# Substitutions in a minibinder against a putative pterin-4-alpha-carbinolamine dehydratase

The binder covered a surface of this putative pterin-4-alpha-carbinolamine dehydratase made up of one helix, a neighbouring strand and adjoining loops. The surface mixed aromatic side chains with polar and charged ones. All structures and statements about binding here came from computation, with no experimental measurement behind them.

Target sequence: MAVPELTDAERGALLAAHPQWSLAREGRAIERKFAFADFSEAWGFMNRVALLAEAHDHHPEWFNVYNRVEITLTTHDANPEQRGGLSARDAKMAAAIDALLG

Starting binder, 93 residues: SRAAARRAAEELARRFPGRPVRRAAQYEDDEITVAAGMSGGRALIYIEVKDPERGRERAERLMRRLRARFERNAERELGRPLPVETEIEYLDR

Predicted starting complex, target first:
């Protein structure tokens, strides 16, 4: 199923609403870096993101080293020719992830 | 590094056969190596103790903490526990 890619205006609104996320991949993704007190805290955060990803059926790309986590959000079907683009699904996931941090 | 994350996923696949890992986390220092991930709604946690004299108690405490965090998060999100498979290996023991 095709997923609409965000317009320039919608992408701007996404970044304004979620200012701790930044553009990546020439505007086709957003990413955020997280740091925690230790590995155990990072693990707990990753558990919660993984459970959100299952509930949303939308799985982020991520990378973890010790206490740091990097999350990248993009939607493959929004721009499959360029390995993804930003969609409303990324905005929704970014909001849900931010909510985990209170 | 990305190479360390890839090795962690591979280690989990070796230690827990038949459990493809979607998300792998890793930690390593002089005393322990940790590979942890999730497969089919369960957690898989492997800790390798490089120096049992210095790392045994720490690894066992960390394992309990990682298990408890996953169990608490599963209870919070789903209202029930999810399974956890764990293994600690002691090198030179």

Each mutant was made from, and compared with, the best design at that point, called the parent sequence. Substitutions always refer to the binder.

## N73->Q

N73, in the binder's second helix, hydrogen-bonded to target N47 and the G44 backbone and lay against N47 and R48. In the computational screen, N73->Q was predicted to weaken binding. The mutant could not be placed reliably on the target. Glutamine keeps the amide but carries it one carbon further out, perhaps too far for these partners.

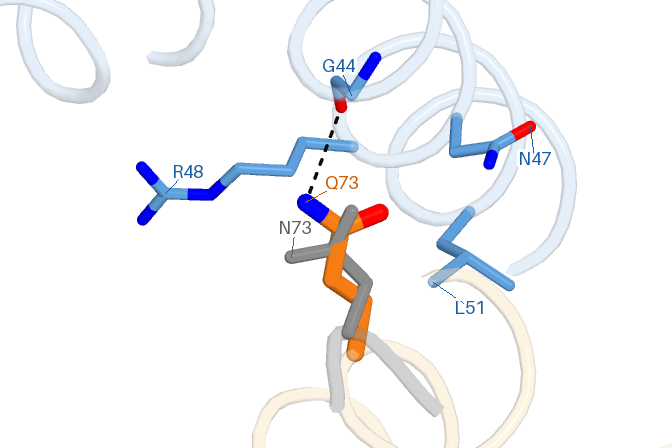
N73->Q beside target G44, N47, R48 and L51, with the old side chain gray, the new one orange and target residues blue, as in all close-ups. The close-ups each come from a single predicted structure, whose polar contacts are dashed; the text follows the consensus of the predictions, so the two can differ.

## R23->F

The binder's loop residue R23 rested on target W62 and hydrogen-bonded to the P60 backbone. Predicted affinity of R23->F was far higher than that of the parent sequence. The phenyl ring contacted target W43, M46 and W62, a nonpolar cluster that probably suited it better than a charged side chain. The gain came despite lost contacts elsewhere, including the salt bridge from binder R69 to target E41. This mutant became the parent sequence.

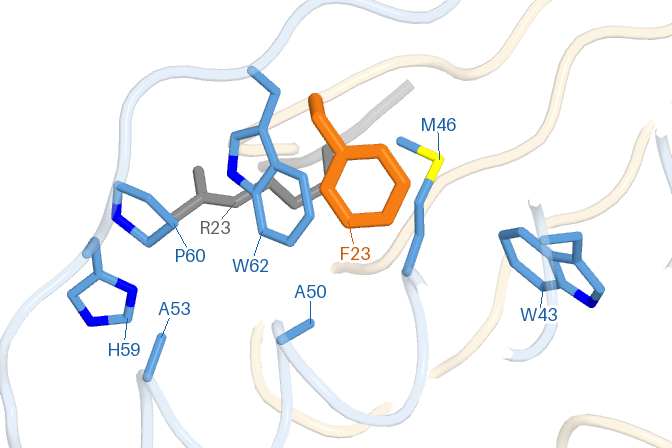
R23->F with target W43, M46, A50, H59, P60 and W62.

## A25->Y

A25, in the binder's first strand, touched target F39, M46 and N64. With A25->Y, modelled binding suffered severely. No dependable arrangement of the complex emerged, suggesting that the space held by a methyl group could not take a phenol ring.

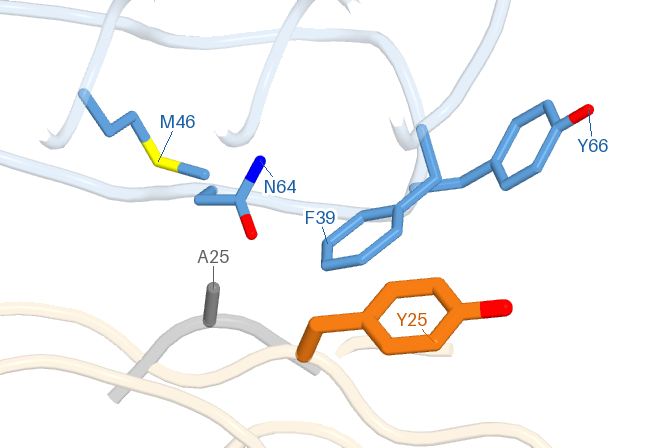
A25->Y with target F39, M46, N64 and Y66.

## R65->E

In the current parent sequence, R65 of the second helix formed a salt bridge with target D38. All told, the R65->E mutant was predicted to bind more strongly. Glutamate gave up that bridge but sat against target S40 and hydrogen-bonded to it, while binder N73 regained a hydrogen bond to target N47. A carboxylate may be a particularly good partner for the serine near the start of the target helix. The substitution was carried forward.

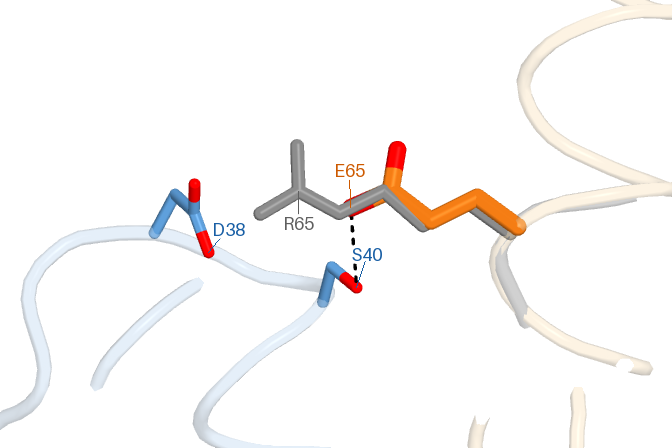
R65->E with target D38 and S40.

## G37->W

G37, in the binder's second strand, only grazed target W43. G37->W was expected to weaken binding. The indole found no lasting contact with the target, and binder R69 lost touch with target G44. The added bulk may have disturbed its surroundings without offering anything in return.

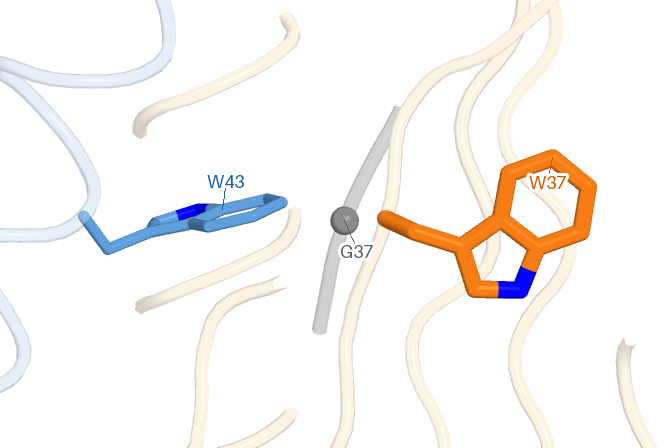
G37->W near target W43.

## A43->L

Binder A43, in the third strand, lay against target W43. The next substitution, A43->L, hurt predicted binding greatly. Leucine still reached the tryptophan, but binder F23 lost that contact, A25 left target F39, and R22 lost a salt bridge to target E54. The larger side chain probably crowded a site shared by several binder residues.

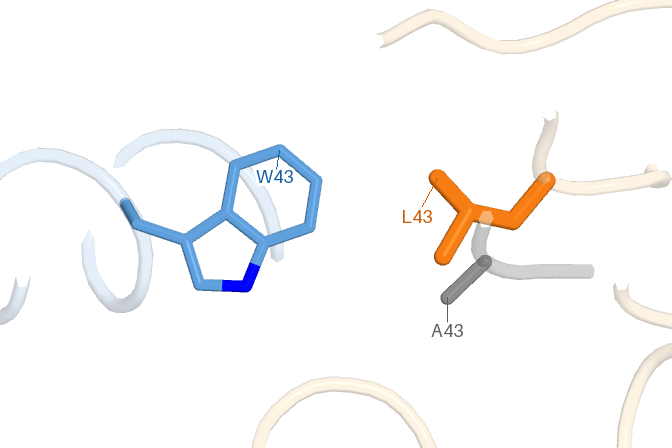
Binder A43->L with target W43.

## A25->Q

Binder A25 now contacted target F39 and N64. The screen predicted that A25->Q would weaken binding. Glutamine additionally reached target W43 and M46, but the adjacent binder Q26 lost its backbone hydrogen bonds to target N64 and Y66. As with tyrosine, size was the likely problem, here apparently prying the binder strand away from the target.

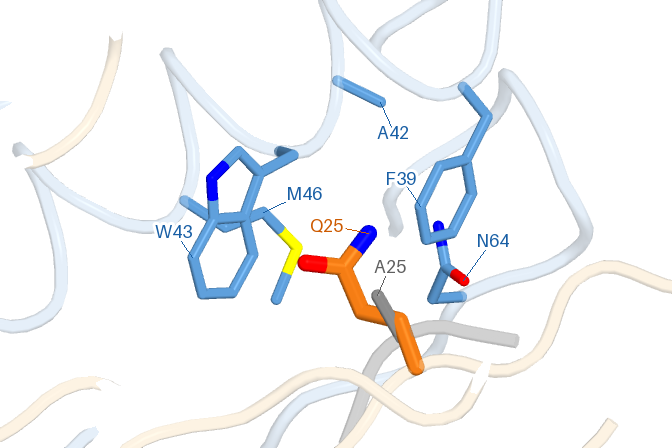
A25->Q with target F39, A42, W43, M46 and N64.

## E65->K

Binder E65 leaned on target S40 and hydrogen-bonded to it. Computed affinity for E65->K was lower than for the parent sequence. Lysine stayed against the serine without the hydrogen bond, consistent with a preference for an acceptor over a cation here.

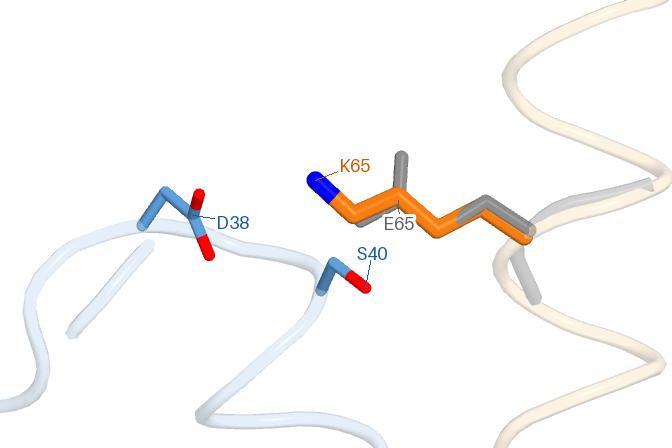
E65->K with target D38 and S40.

## L66->Q

Binder L66, in the second helix, nestled among target F39, S40 and W43, and its backbone hydrogen-bonded to W43. Modelled binding suffered badly with L66->Q. The binder's position on the target became uncertain. An amide of roughly leucine's size was presumably a poor substitute between two aromatic rings.

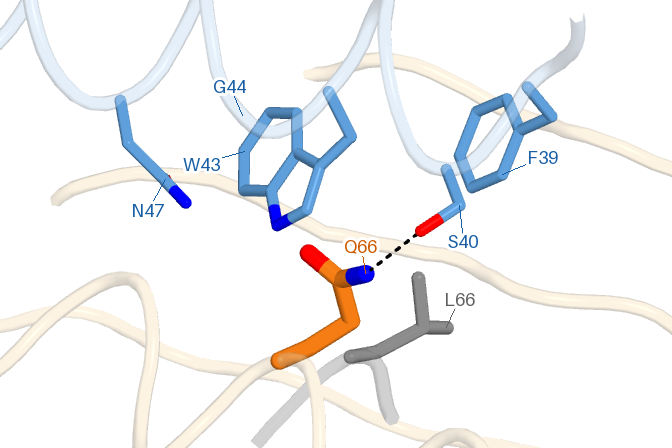
L66->Q with target F39, S40, W43, G44 and N47.

## L78->F

L78, further along the same binder helix, made only glancing contact with target L51. Overall, the L78->F mutant was predicted to bind about as well as the parent sequence, which was retained. The ring did settle against L51, but this peripheral contact seemed to add little.

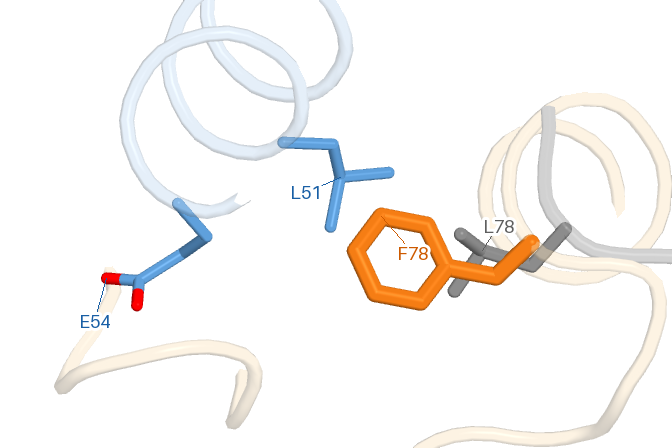
L78->F with target L51 and E54.

## E71->Q

E71, also in the second helix, had no persistent contact with the target. E71->Q was expected to improve binding. Glutamine likewise stayed clear of the target, and the only change was that binder R69 stopped touching target W43, so the contacts did not explain the gain. Removing a negative charge may have acted indirectly. This mutant became the parent sequence.

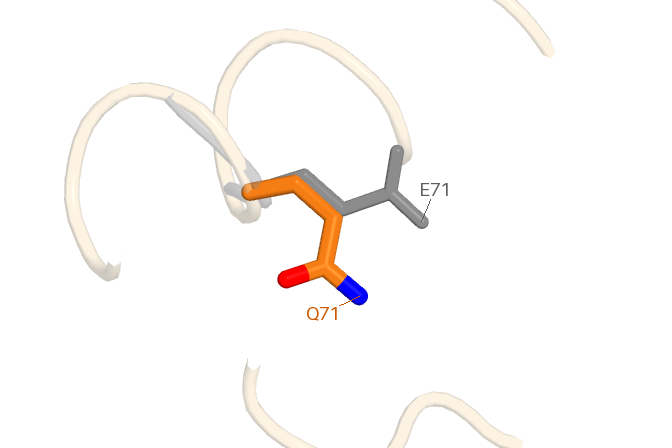
E71->Q, with no target residue near enough to be drawn.

## L66->K

Binder L66 still contacted target F39, S40 and W43. Replacing it through L66->K was very damaging to predicted binding. The model found no trustworthy placement, probably because a charge is costly to bury among aromatic side chains.

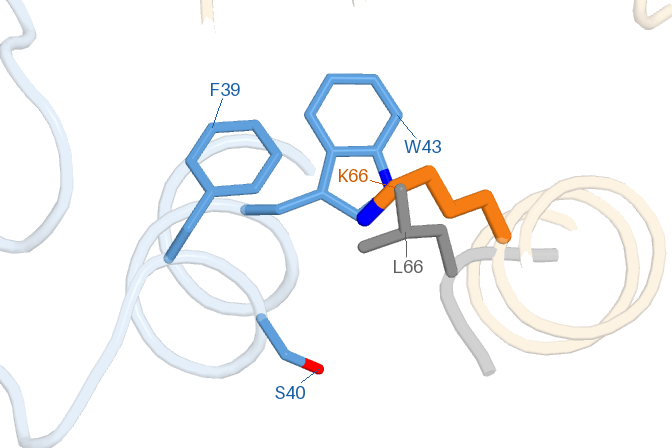
L66->K with target F39, S40 and W43.

## E65->L

Binder E65 retained its contact and hydrogen bond with target S40. In the screen, E65->L was predicted to weaken binding. Leucine touched the serine but could not hydrogen-bond to it, and binder R69 lost its bond to the S40 backbone. Together with the lysine mutant, this suggested that contact alone was not enough.

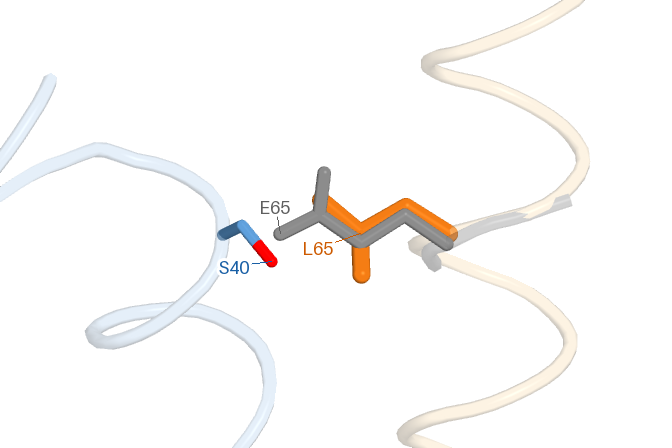
E65->L with target S40.

## E28->L

E28, in the binder's first strand, hydrogen-bonded through its backbone to target Y66. Predicted affinity of E28->L fell far below that of the parent sequence. Leucine merely brushed Y66, and binder Y27, A43 and E65 lost interactions with target Y66, W43 and S40, respectively. These scattered changes suggested a shifted binder, although they did not show why this side chain mattered.

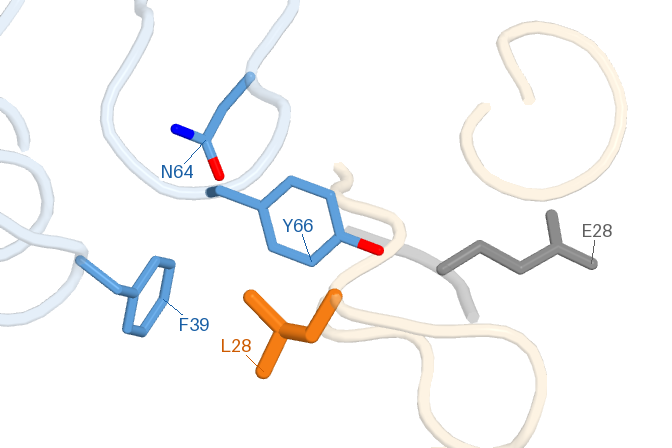
E28->L with target F39, N64 and Y66, the old binder being overlaid on the new pose.

## R69->N

Binder R69, in the second helix, stretched along target S40, E41 and G44, hydrogen-bonding to both the side chain and backbone of S40. With R69->N, computed binding suffered. Only the bond to the backbone remained, probably because asparagine was too short to cover the same stretch of helix.

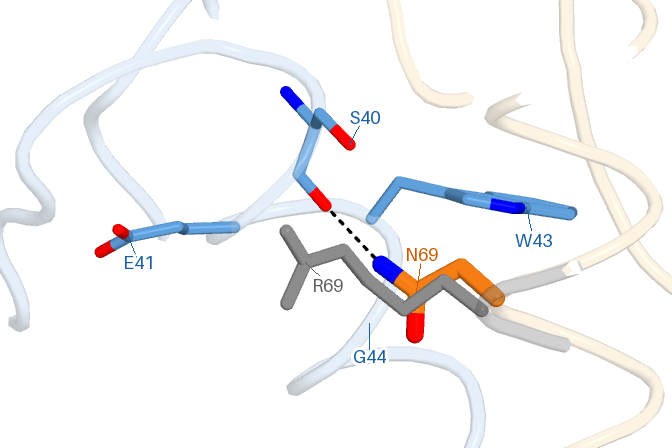
R69->N with target S40, E41, W43 and G44.

## L66->G

Binder L66 again started from its place among target F39, S40 and W43. On the whole, the L66->G mutant was predicted to bind far more weakly. It had no well-defined position on the target. Glycine would leave a cavity and could loosen the helix, and all three replacements pointed to a need for nonpolar bulk.

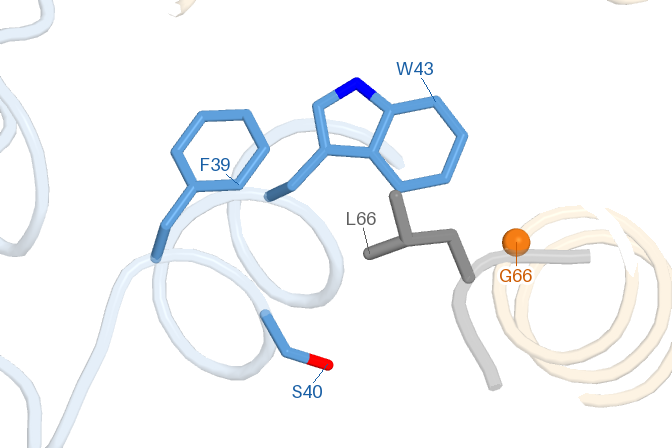
L66->G with target F39, S40 and W43.

## N73->D

Binder N73 hydrogen-bonded to the target G44 backbone and contacted N47 and R48. N73->D was expected to weaken binding sharply. Aspartate kept only the contact with R48 and formed no salt bridge to it. It has asparagine's shape but cannot donate a hydrogen bond to a backbone carbonyl, so the site probably required both a donor and the short reach that glutamine lacked.

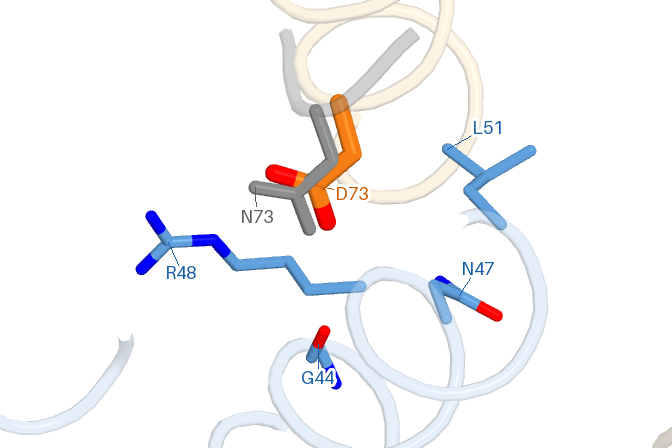
N73->D with target G44, N47, R48 and L51.

## Q26->R

The backbone of binder Q26, in the first strand, hydrogen-bonded to target N64 and the Y66 backbone. The substitution Q26->R hurt predicted binding. Both bonds survived, but binder R2 lost a salt bridge to target E70. The added positive charge may have disturbed that pair, though the link was uncertain.

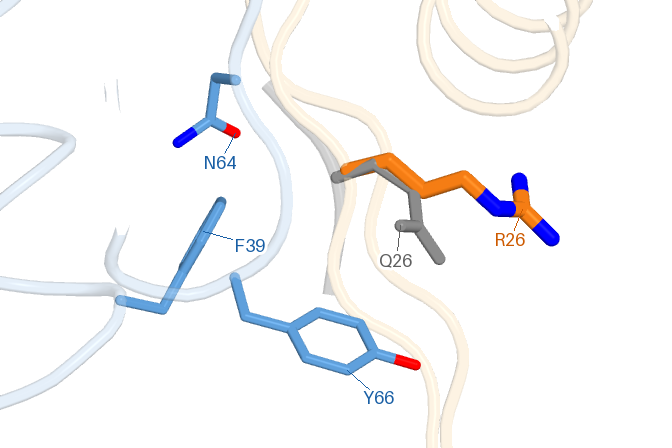
Q26->R with target F39, N64 and Y66.

## F23->Y

Binder F23 sat against target W43, M46 and W62. The screen predicted weaker binding for F23->Y. Tyrosine kept W62, contacted target A50 and H59 and hydrogen-bonded to H59, but left W43 and M46. Its hydroxyl seemingly drew the ring out of the nonpolar cluster, which arginine had also failed to fill.

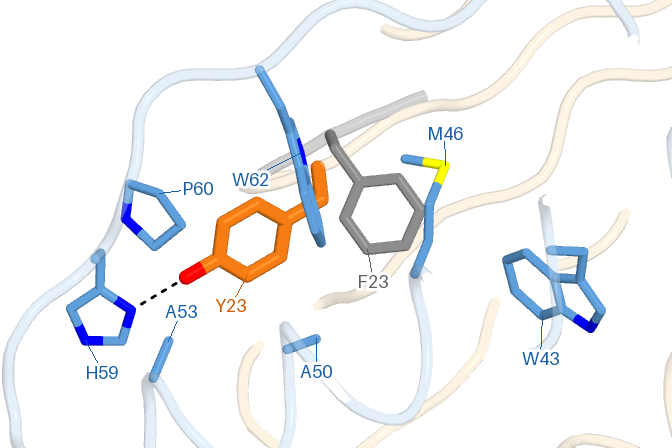
F23->Y with target W43, M46, A50, H59, P60 and W62.

## The final design

The best design carried R23->F + R65->E + E71->Q. It was predicted to bind far more strongly than the starting binder, and its interface was modelled with confidence.

Final sequence: SRAAARRAAEELARRFPGRPVRFAAQYEDDEITVAAGMSGGRALIYIEVKDPERGRERAERLMRELRARFQRNAERELGRPLPVETEIEYLDR

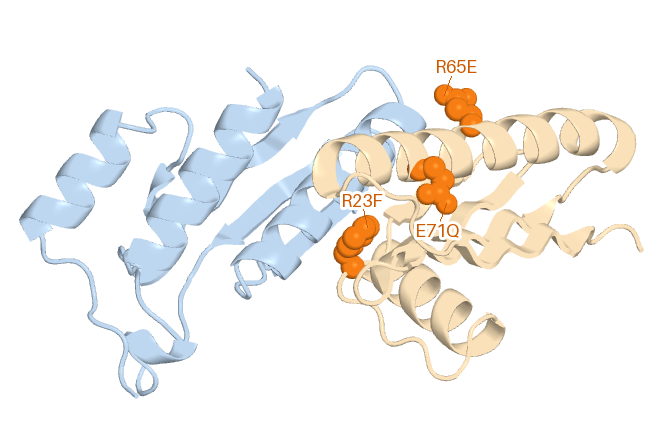
The final complex, with the target pale blue, the binder pale orange and side chains that differ from the start as orange spheres.

## What the predictions favored

The predictions favored close nonpolar coverage of target F39, W43, M46 and W62. On the binder, this meant phenylalanine at 23, leucine at 66 and small alanines at 25 and 43. Binder residues 26 and 28 added backbone hydrogen bonds around target N64 and Y66, and glutamine and glutamate there were preferred to the replacements tried.

Along the target helix, the models favored specific polar partners: binder glutamate 65 and the long arginine 69 for target S40, and asparagine 73 as a short donor for the target G44 backbone. Glutamine was preferred to glutamate at binder position 71 for reasons that remained unclear.

The changes to avoid were added bulk at binder positions 25, 37 and 43, a polar or missing side chain at 66, a ring hydroxyl or arginine at 23, and loss of the hydrogen bonds from 65, 69 and 73. Extra contacts brought no predicted benefit when they lay at the rim or displaced these central interactions.